# Design review: a minibinder for protein S100-B-like

The target was protein S100-B-like from Myliobatiformes.

Target sequence: MTELEKCIGALVAIFQNYAGKEGNPNSLNRSEVKDLLKSQLPGLLKNPNDKEGLDKVMMDLNGDGEMDFVEFGQLVILLGAFCHESLKNMPKEKYKA

Starting binder: SELAEAYAEAVEEYEEEAEELEEAAEEMAEEIGEEEAERKRSIFRRFMRRFRRFRRRNGRGSLLTLLAARFMVIMMKRILNN

Folding the sequences together gives this model.
């Protein structure tokens, strides 16, 4: 199994671990999104200028506004793009947060 | 809807913060040098361009877009301080 295949599998497994906790196993509700971020991307929850804002804006749009795997993947790839832009001319490092 | 508008307002606040961070990078030129300041500003402009493209695709008042805006600002702050 190639390194890239392992990365894809890990991403799917992470998503399924949090989406499978309650409700629709194929999407993350607001609570599951919060849990995933706190556990996997904790540095992206803390913002000194936004101490109560994240909880306020983590409200679900309407129950149909849950995050599916494709939407989760879009967010992960955007983070990857940010990291790639910031690492110009540097050795590869793990930047996921 | 009321929730979508709340998300859109928060997204706008993050976008304003991102613009302030780009200006802050420019103001650092006396401290860190013009070349390094421009390098940071260039990165920030590309972040904002990628985010605006993402927002067009996913809508301004969605949880997904809000998280993307927040991630952008946090990443910019980390770069500004490094």
């Amino acid at each position: 199994m190639t390194e890239l295949e392992k990365c894809i599998g890990a991403l799917v497994a992470i998503f399924q671990n949090y989406a499978g906790k309650e409700g629709n196993p194929n999407s993350l509700n607001r609570s599951e999104v919060k849990d995933l971020l706190k556990s996997q991307l904790p540095g992206l929850l803390k913002n000194p200028n936004d101490k109560e804002g994240l909880d306020k804006v983590m409200m679900d749009l309407n129950g149909d506004g849950e995050m599916d795997f494709v939407e989760f993947g879009q967010l992960v790839i955007l983070l990857g793009a940010f990291c790639h832009e910031s690492l110009k001319n540097m050795p590869k490092e793990k930047y996921k947060a | 809807s009321e929730l979508a508008e709340a998300y859109a307002e928060a997204v706008e606040e993050y976008e304003e913060e991102a613009e302030e961070l780009e200006e802050a990078a420019e103001e650092m030129a006396e401290e860190i040098g013009e070349e390094e300041a421009e390098r940071k500003r260039s990165i920030f402009r590309r972040f904002m361009r990628r985010f605006r493209r993402f927002r067009r695709r996913n809508g301004r008042g969605s949880l997904l877009t809000l998280l993307a805006a927040r991630f952008m600002v946090i990443m910019m702050k980390r770069i500004l301080n490094n």

None of these binders was made or tested, so all structures and binding effects are computed predictions.

## Helix 3 and its helix 2 neighbour

With F to H at position 71 and K to F at position 77, predicted affinity came out far behind that of the starting binder, the initial working design. Binder F71 had rested against target L44, L75 and L79, while K77 only grazed target N47. The variant could not be placed reliably. A polar ring among leucines was a plausible cause, though the changes were not separated.

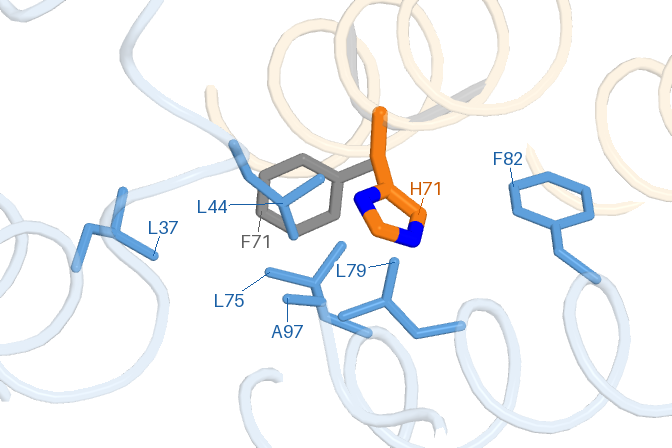
F to H at binder position 71, overlaid on the earlier pose near target L44, L75 and L79, with the old side chain gray, the new one orange and target residues blue. In every panel, a dashed line is a polar contact in that particular model; the text counts only contacts that most of the models share.

On changing F to P at position 47 and F to L at position 71, predicted binding suffered badly, and no dependable pose emerged. Binder F47, in helix 2, had covered target F82 and E85. Proline lacks the backbone NH that a helix uses for hydrogen bonding and may have distorted this one, but the pairing left its share uncertain.

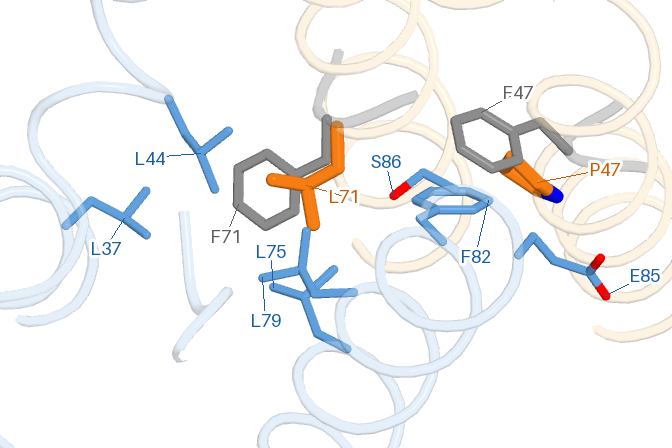
F to P at position 47 and F to L at position 71, overlaid on the earlier pose near target L44, L75, L79, F82 and E85.

Incorporating L to I at position 64 and L to F at position 67 sharply reduced predicted affinity. Binder L64 had met target M67, E71 and L75, and binder L67 had met target L37 and L75. The new pose was too uncertain to read. Both replacements were hydrophobic, so shape may have mattered: isoleucine branches near the backbone, and phenylalanine needs more room.

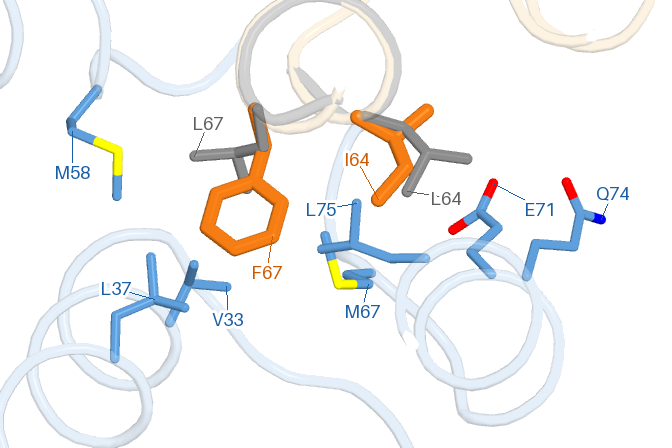
L to I at position 64 and L to F at position 67, overlaid on the earlier pose near target L37, M67, E71 and L75.

## Helix 1

Judged against the working design, Y to L at position 14 left predicted binding about the same and was not kept. Binder Y14 had lain against target D50 and hydrogen-bonded to it, whereas leucine found no lasting partner. That bond appeared dispensable, perhaps because water can satisfy polar groups at an interface edge.

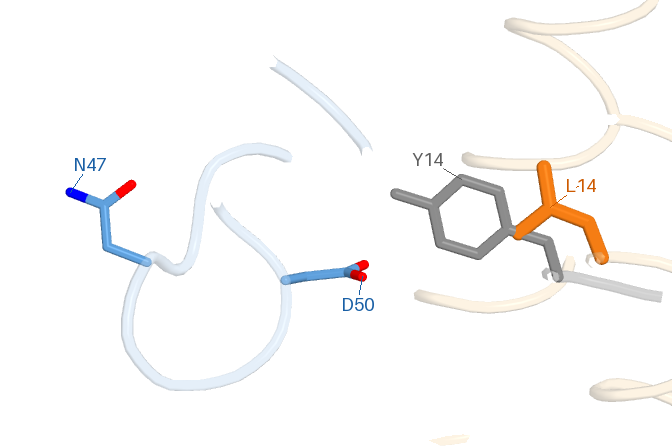
Y to L at position 14, near target N47 and D50.

The variant with A to E at position 6 came out ahead in predicted affinity and became the working design. Neither side chain touched the target consistently, and binder L3 and L63 lost contact with target D60 and M58, respectively. The contacts did not explain the gain.

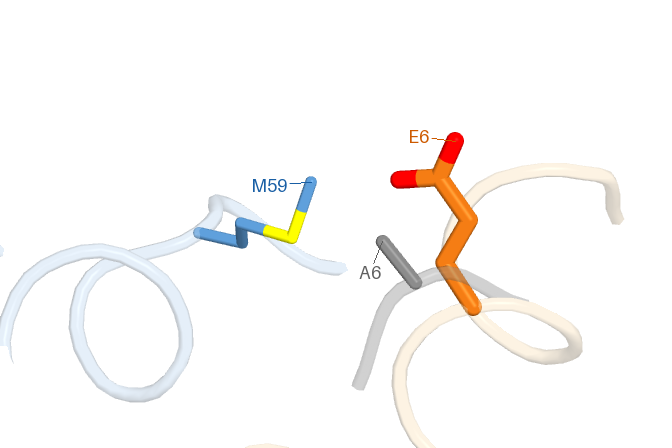
A to E at position 6, near target M59.

## Helix 3 and the target's leucines

For L to K at position 67, modelled binding deteriorated severely, leaving no credible pose. Binder L67 had sat against target L37 and L75. Burying a charge there would probably cost lysine its surrounding water while offering no compensating partner.

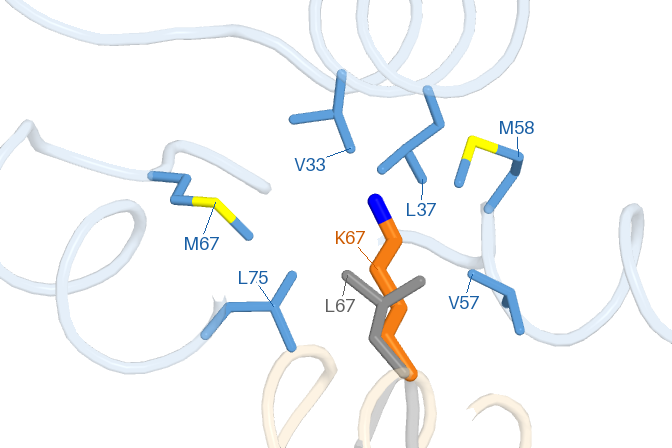
L to K at position 67, overlaid on the earlier pose near target L37 and L75.

Introducing F to L at position 71 with K to A at position 77 scarcely altered predicted affinity, and the pair was not adopted. Binder F71 had touched target L37, L75 and L79, while leucine reached target L44, L78, L79 and F82. Binder position 77 stayed marginal, near target N47. An aromatic ring at 71 was thus not essential in this combination, which cast more suspicion on proline in the earlier pair.

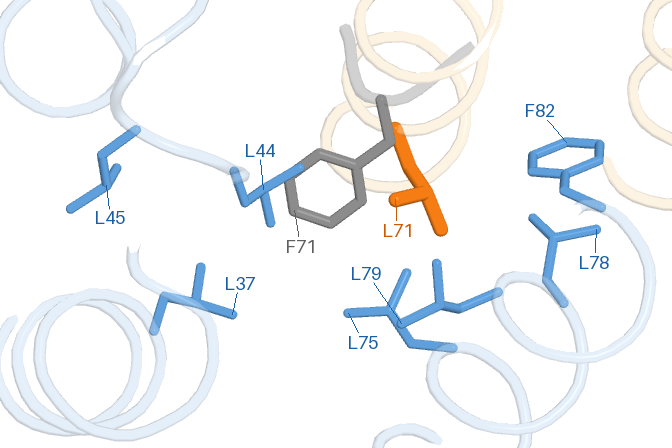
F to L at position 71, among target L37, L44, L75, L78, L79 and F82.

Compared with the working design, F to M at position 71 gave greatly diminished predicted binding. No trustworthy arrangement replaced binder F71's contacts with target L37, L75 and L79. Since leucine had been tolerated, hydrophobicity alone seemed insufficient. A flexible, unbranched chain may have filled the space less well than a ring or a branched one.

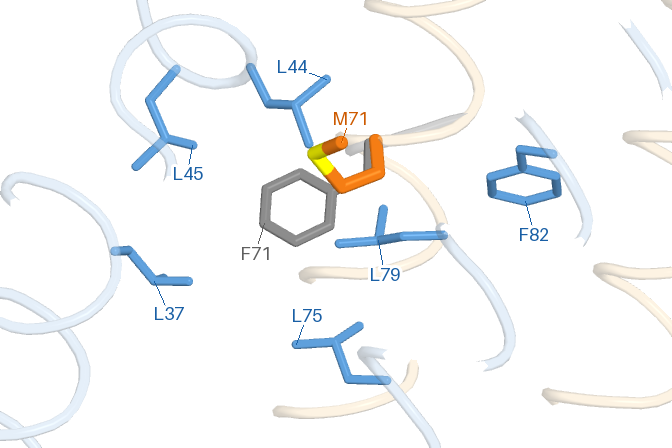
F to M at position 71, overlaid on the earlier pose near target L37, L75 and L79.

## Helices 1 and 2

With L to A at position 3 and F to M at position 47, predicted affinity came out ahead, and both changes entered the working design. Binder position 3 only skirted the target loop around N62, before and after. Methionine kept the contact with target F82 but gave up E85, while binder L63 gained target V33 and M67. The binder may have settled differently, though neither change could be credited alone.

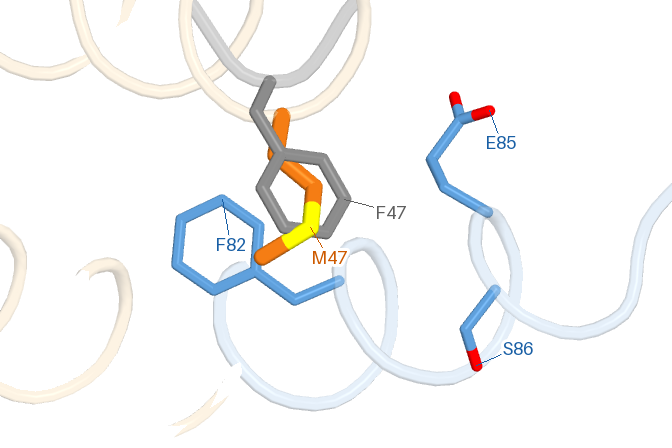
F to M at position 47, near target F82, E85 and S86.

On changing E to A at position 6 and Y to F at position 14, predicted binding suffered, so the pair was dropped. In the working design, binder E6 now touched target V57 and binder Y14 touched target L54. Alanine merely brushed target L61, and phenylalanine had no persistent contact. Binder Y7 also lost hydrogen bonds to target R30 and the N62 backbone. The result agreed with the earlier benefit of E6 without isolating it.

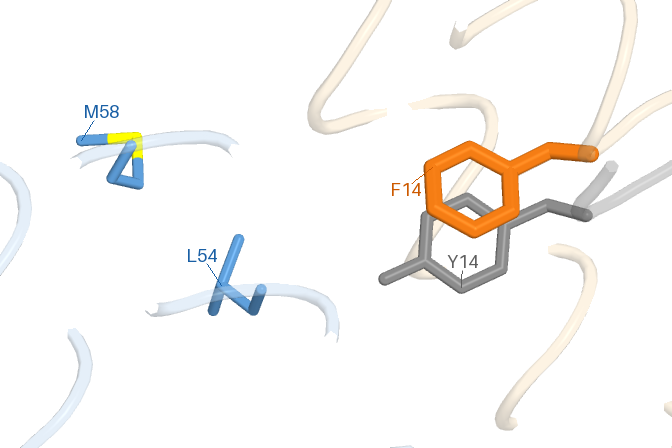
Y to F at position 14, near target L54 and M58.

Incorporating A to D at position 3 reduced predicted affinity and was not pursued. Aspartate pressed against target N62, which alanine had only skimmed, but binder E6 lost target V57 and binder E13 lost target L54. The closer approach to the loop may have shifted helix 1 away from better contacts.

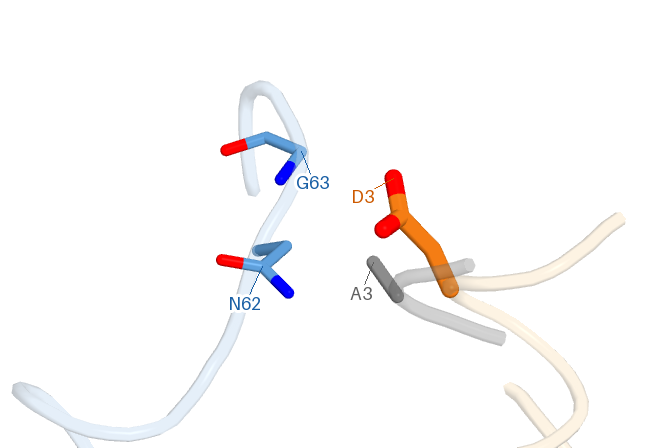
A to D at position 3, with the old binder overlaid on the new pose near target N62 and G63.

## Helices 2 and 3 across the site

Judged against the working design, R to F at position 70 conferred improved predicted binding and was carried forward. Binder R70 had made a salt bridge with target D55 and a hydrogen bond to the L44 backbone, and had touched target L44 and M58. Phenylalanine instead lay against target L45, G53 and L54. Glycine's lack of a side chain can leave room for a flat ring, and covering this nonpolar patch apparently outweighed the lost polar bonds.

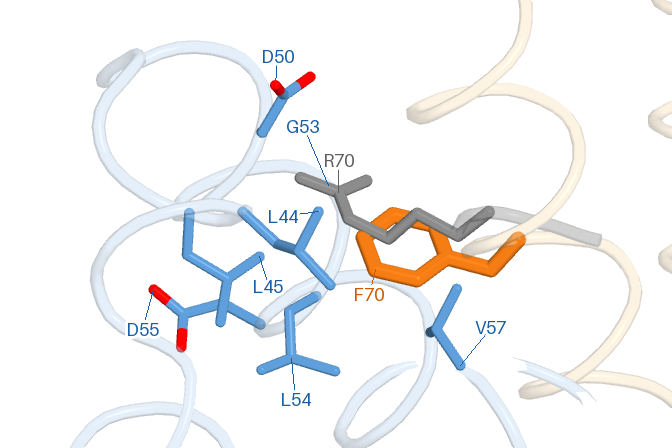
R to F at position 70, among target L44, L45, G53, L54 and D55.

The variant with M to F at position 47 came out about even in predicted affinity, so methionine stayed. Phenylalanine extended the contact from target F82 to E85 and S86, while binder R46 lost its hydrogen bond to the target's E85 backbone. Either hydrophobic residue seemed adequate. This hinted that position 3 had driven the earlier paired gain, although the background had since changed.

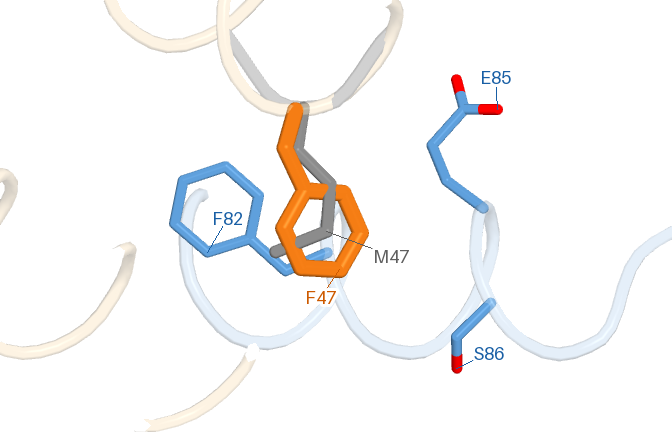
M to F at position 47, near target F82, E85 and S86.

For I to F at position 74, predicted binding fell steeply, and isoleucine was retained. Binder I74 had touched target D50, and phenylalanine reached target L44 as well. However, binder F70 lost target L45, and binder N58 lost its hydrogen bond to target Q74. One helical turn from F70, the larger ring may have crowded a more valuable interaction.

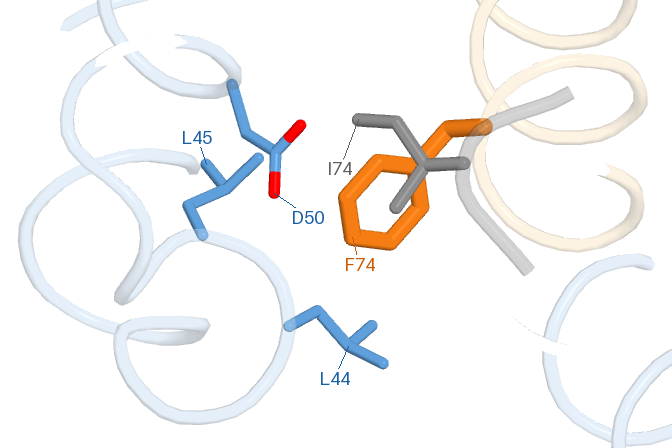
I to F at position 74, near target L44, L45 and D50.

Introducing F to H at position 71, this time alone, greatly reduced predicted affinity and left the pose unresolved. Binder F71 had by now been surrounded by target L37, L41, L44, L45 and L79. Histidine's ring nitrogens would probably find few hydrogen-bond partners there, which also fitted the first variant's result.

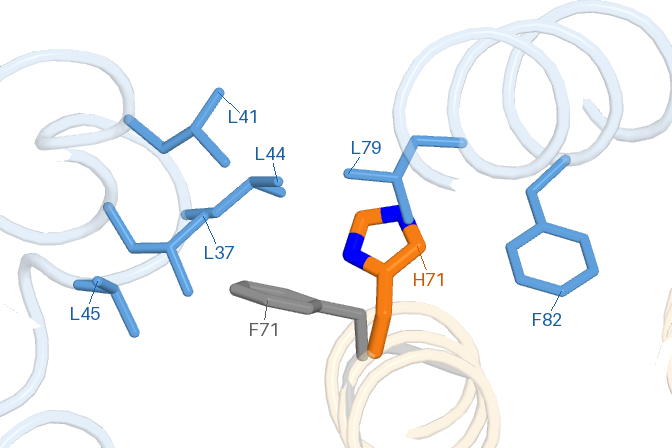
F to H at position 71, overlaid on the earlier pose among target L37, L41, L44, L45 and L79.

Against the working design, R to N at position 78 made little difference to predicted binding and was not kept. Binder R78 had hydrogen-bonded to the backbone of target G43 and leaned on target L44, which the shorter asparagine only just reached. These contacts seemed to contribute little, or were offset as binder L67 gained target M58.

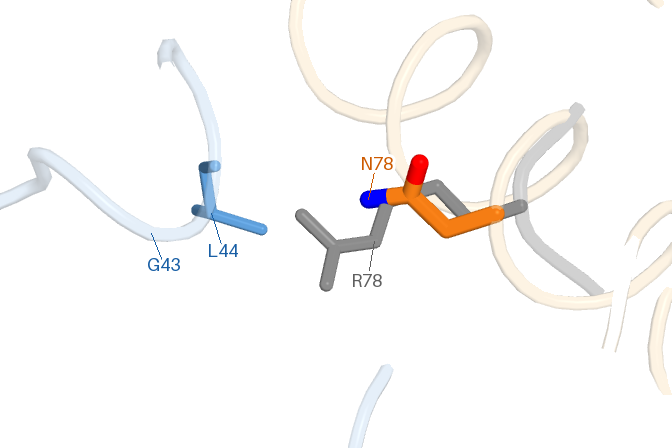
R to N at position 78, near target G43 and L44.

## The whole interface

The best design carried L to A at position 3, A to E at position 6, F to M at position 47 and R to F at position 70. Its predicted binding was far better than the starting binder's, and its interface was modelled with confidence.

Final binder: SEAAEEYAEAVEEYEEEAEELEEAAEEMAEEIGEEEAERKRSIFRRMMRRFRRFRRRNGRGSLLTLLAAFFMVIMMKRILNN

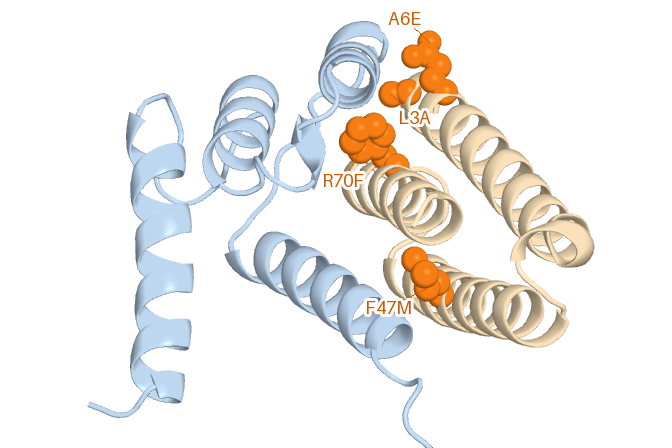
The final complex, with the target pale blue, the binder pale orange and side chains that differ from the start shown as orange spheres.

The predictions favored a well-fitted hydrophobic face on helix 3: binder L67 against target L37 and L75, F70 over target L45, G53 and L54, and F71 within the target's leucine cluster. Leucine was the only tolerated alternative at 71, and only alongside alanine at 77. Binder L64 and I74 flanked this core, while methionine or phenylalanine at 47 covered target F82. In helix 1, the predictions favored glutamate at 6, which finally hydrogen-bonded to the target's N62 backbone, and alanine over aspartate at 3.

Binder M72 and M75 near target F82, and the salt bridges from binder R46 and R50 to target E85, persisted but were never varied. The hydrogen bonds from binder Y14 and R78 appeared expendable.

The predictions argued against lysine at 67, histidine or methionine at 71, a bulky ring at 74 and aspartate at 3. Proline at 47 and the pairing of isoleucine at 64 with phenylalanine at 67 were also disfavored, though only as parts of double changes.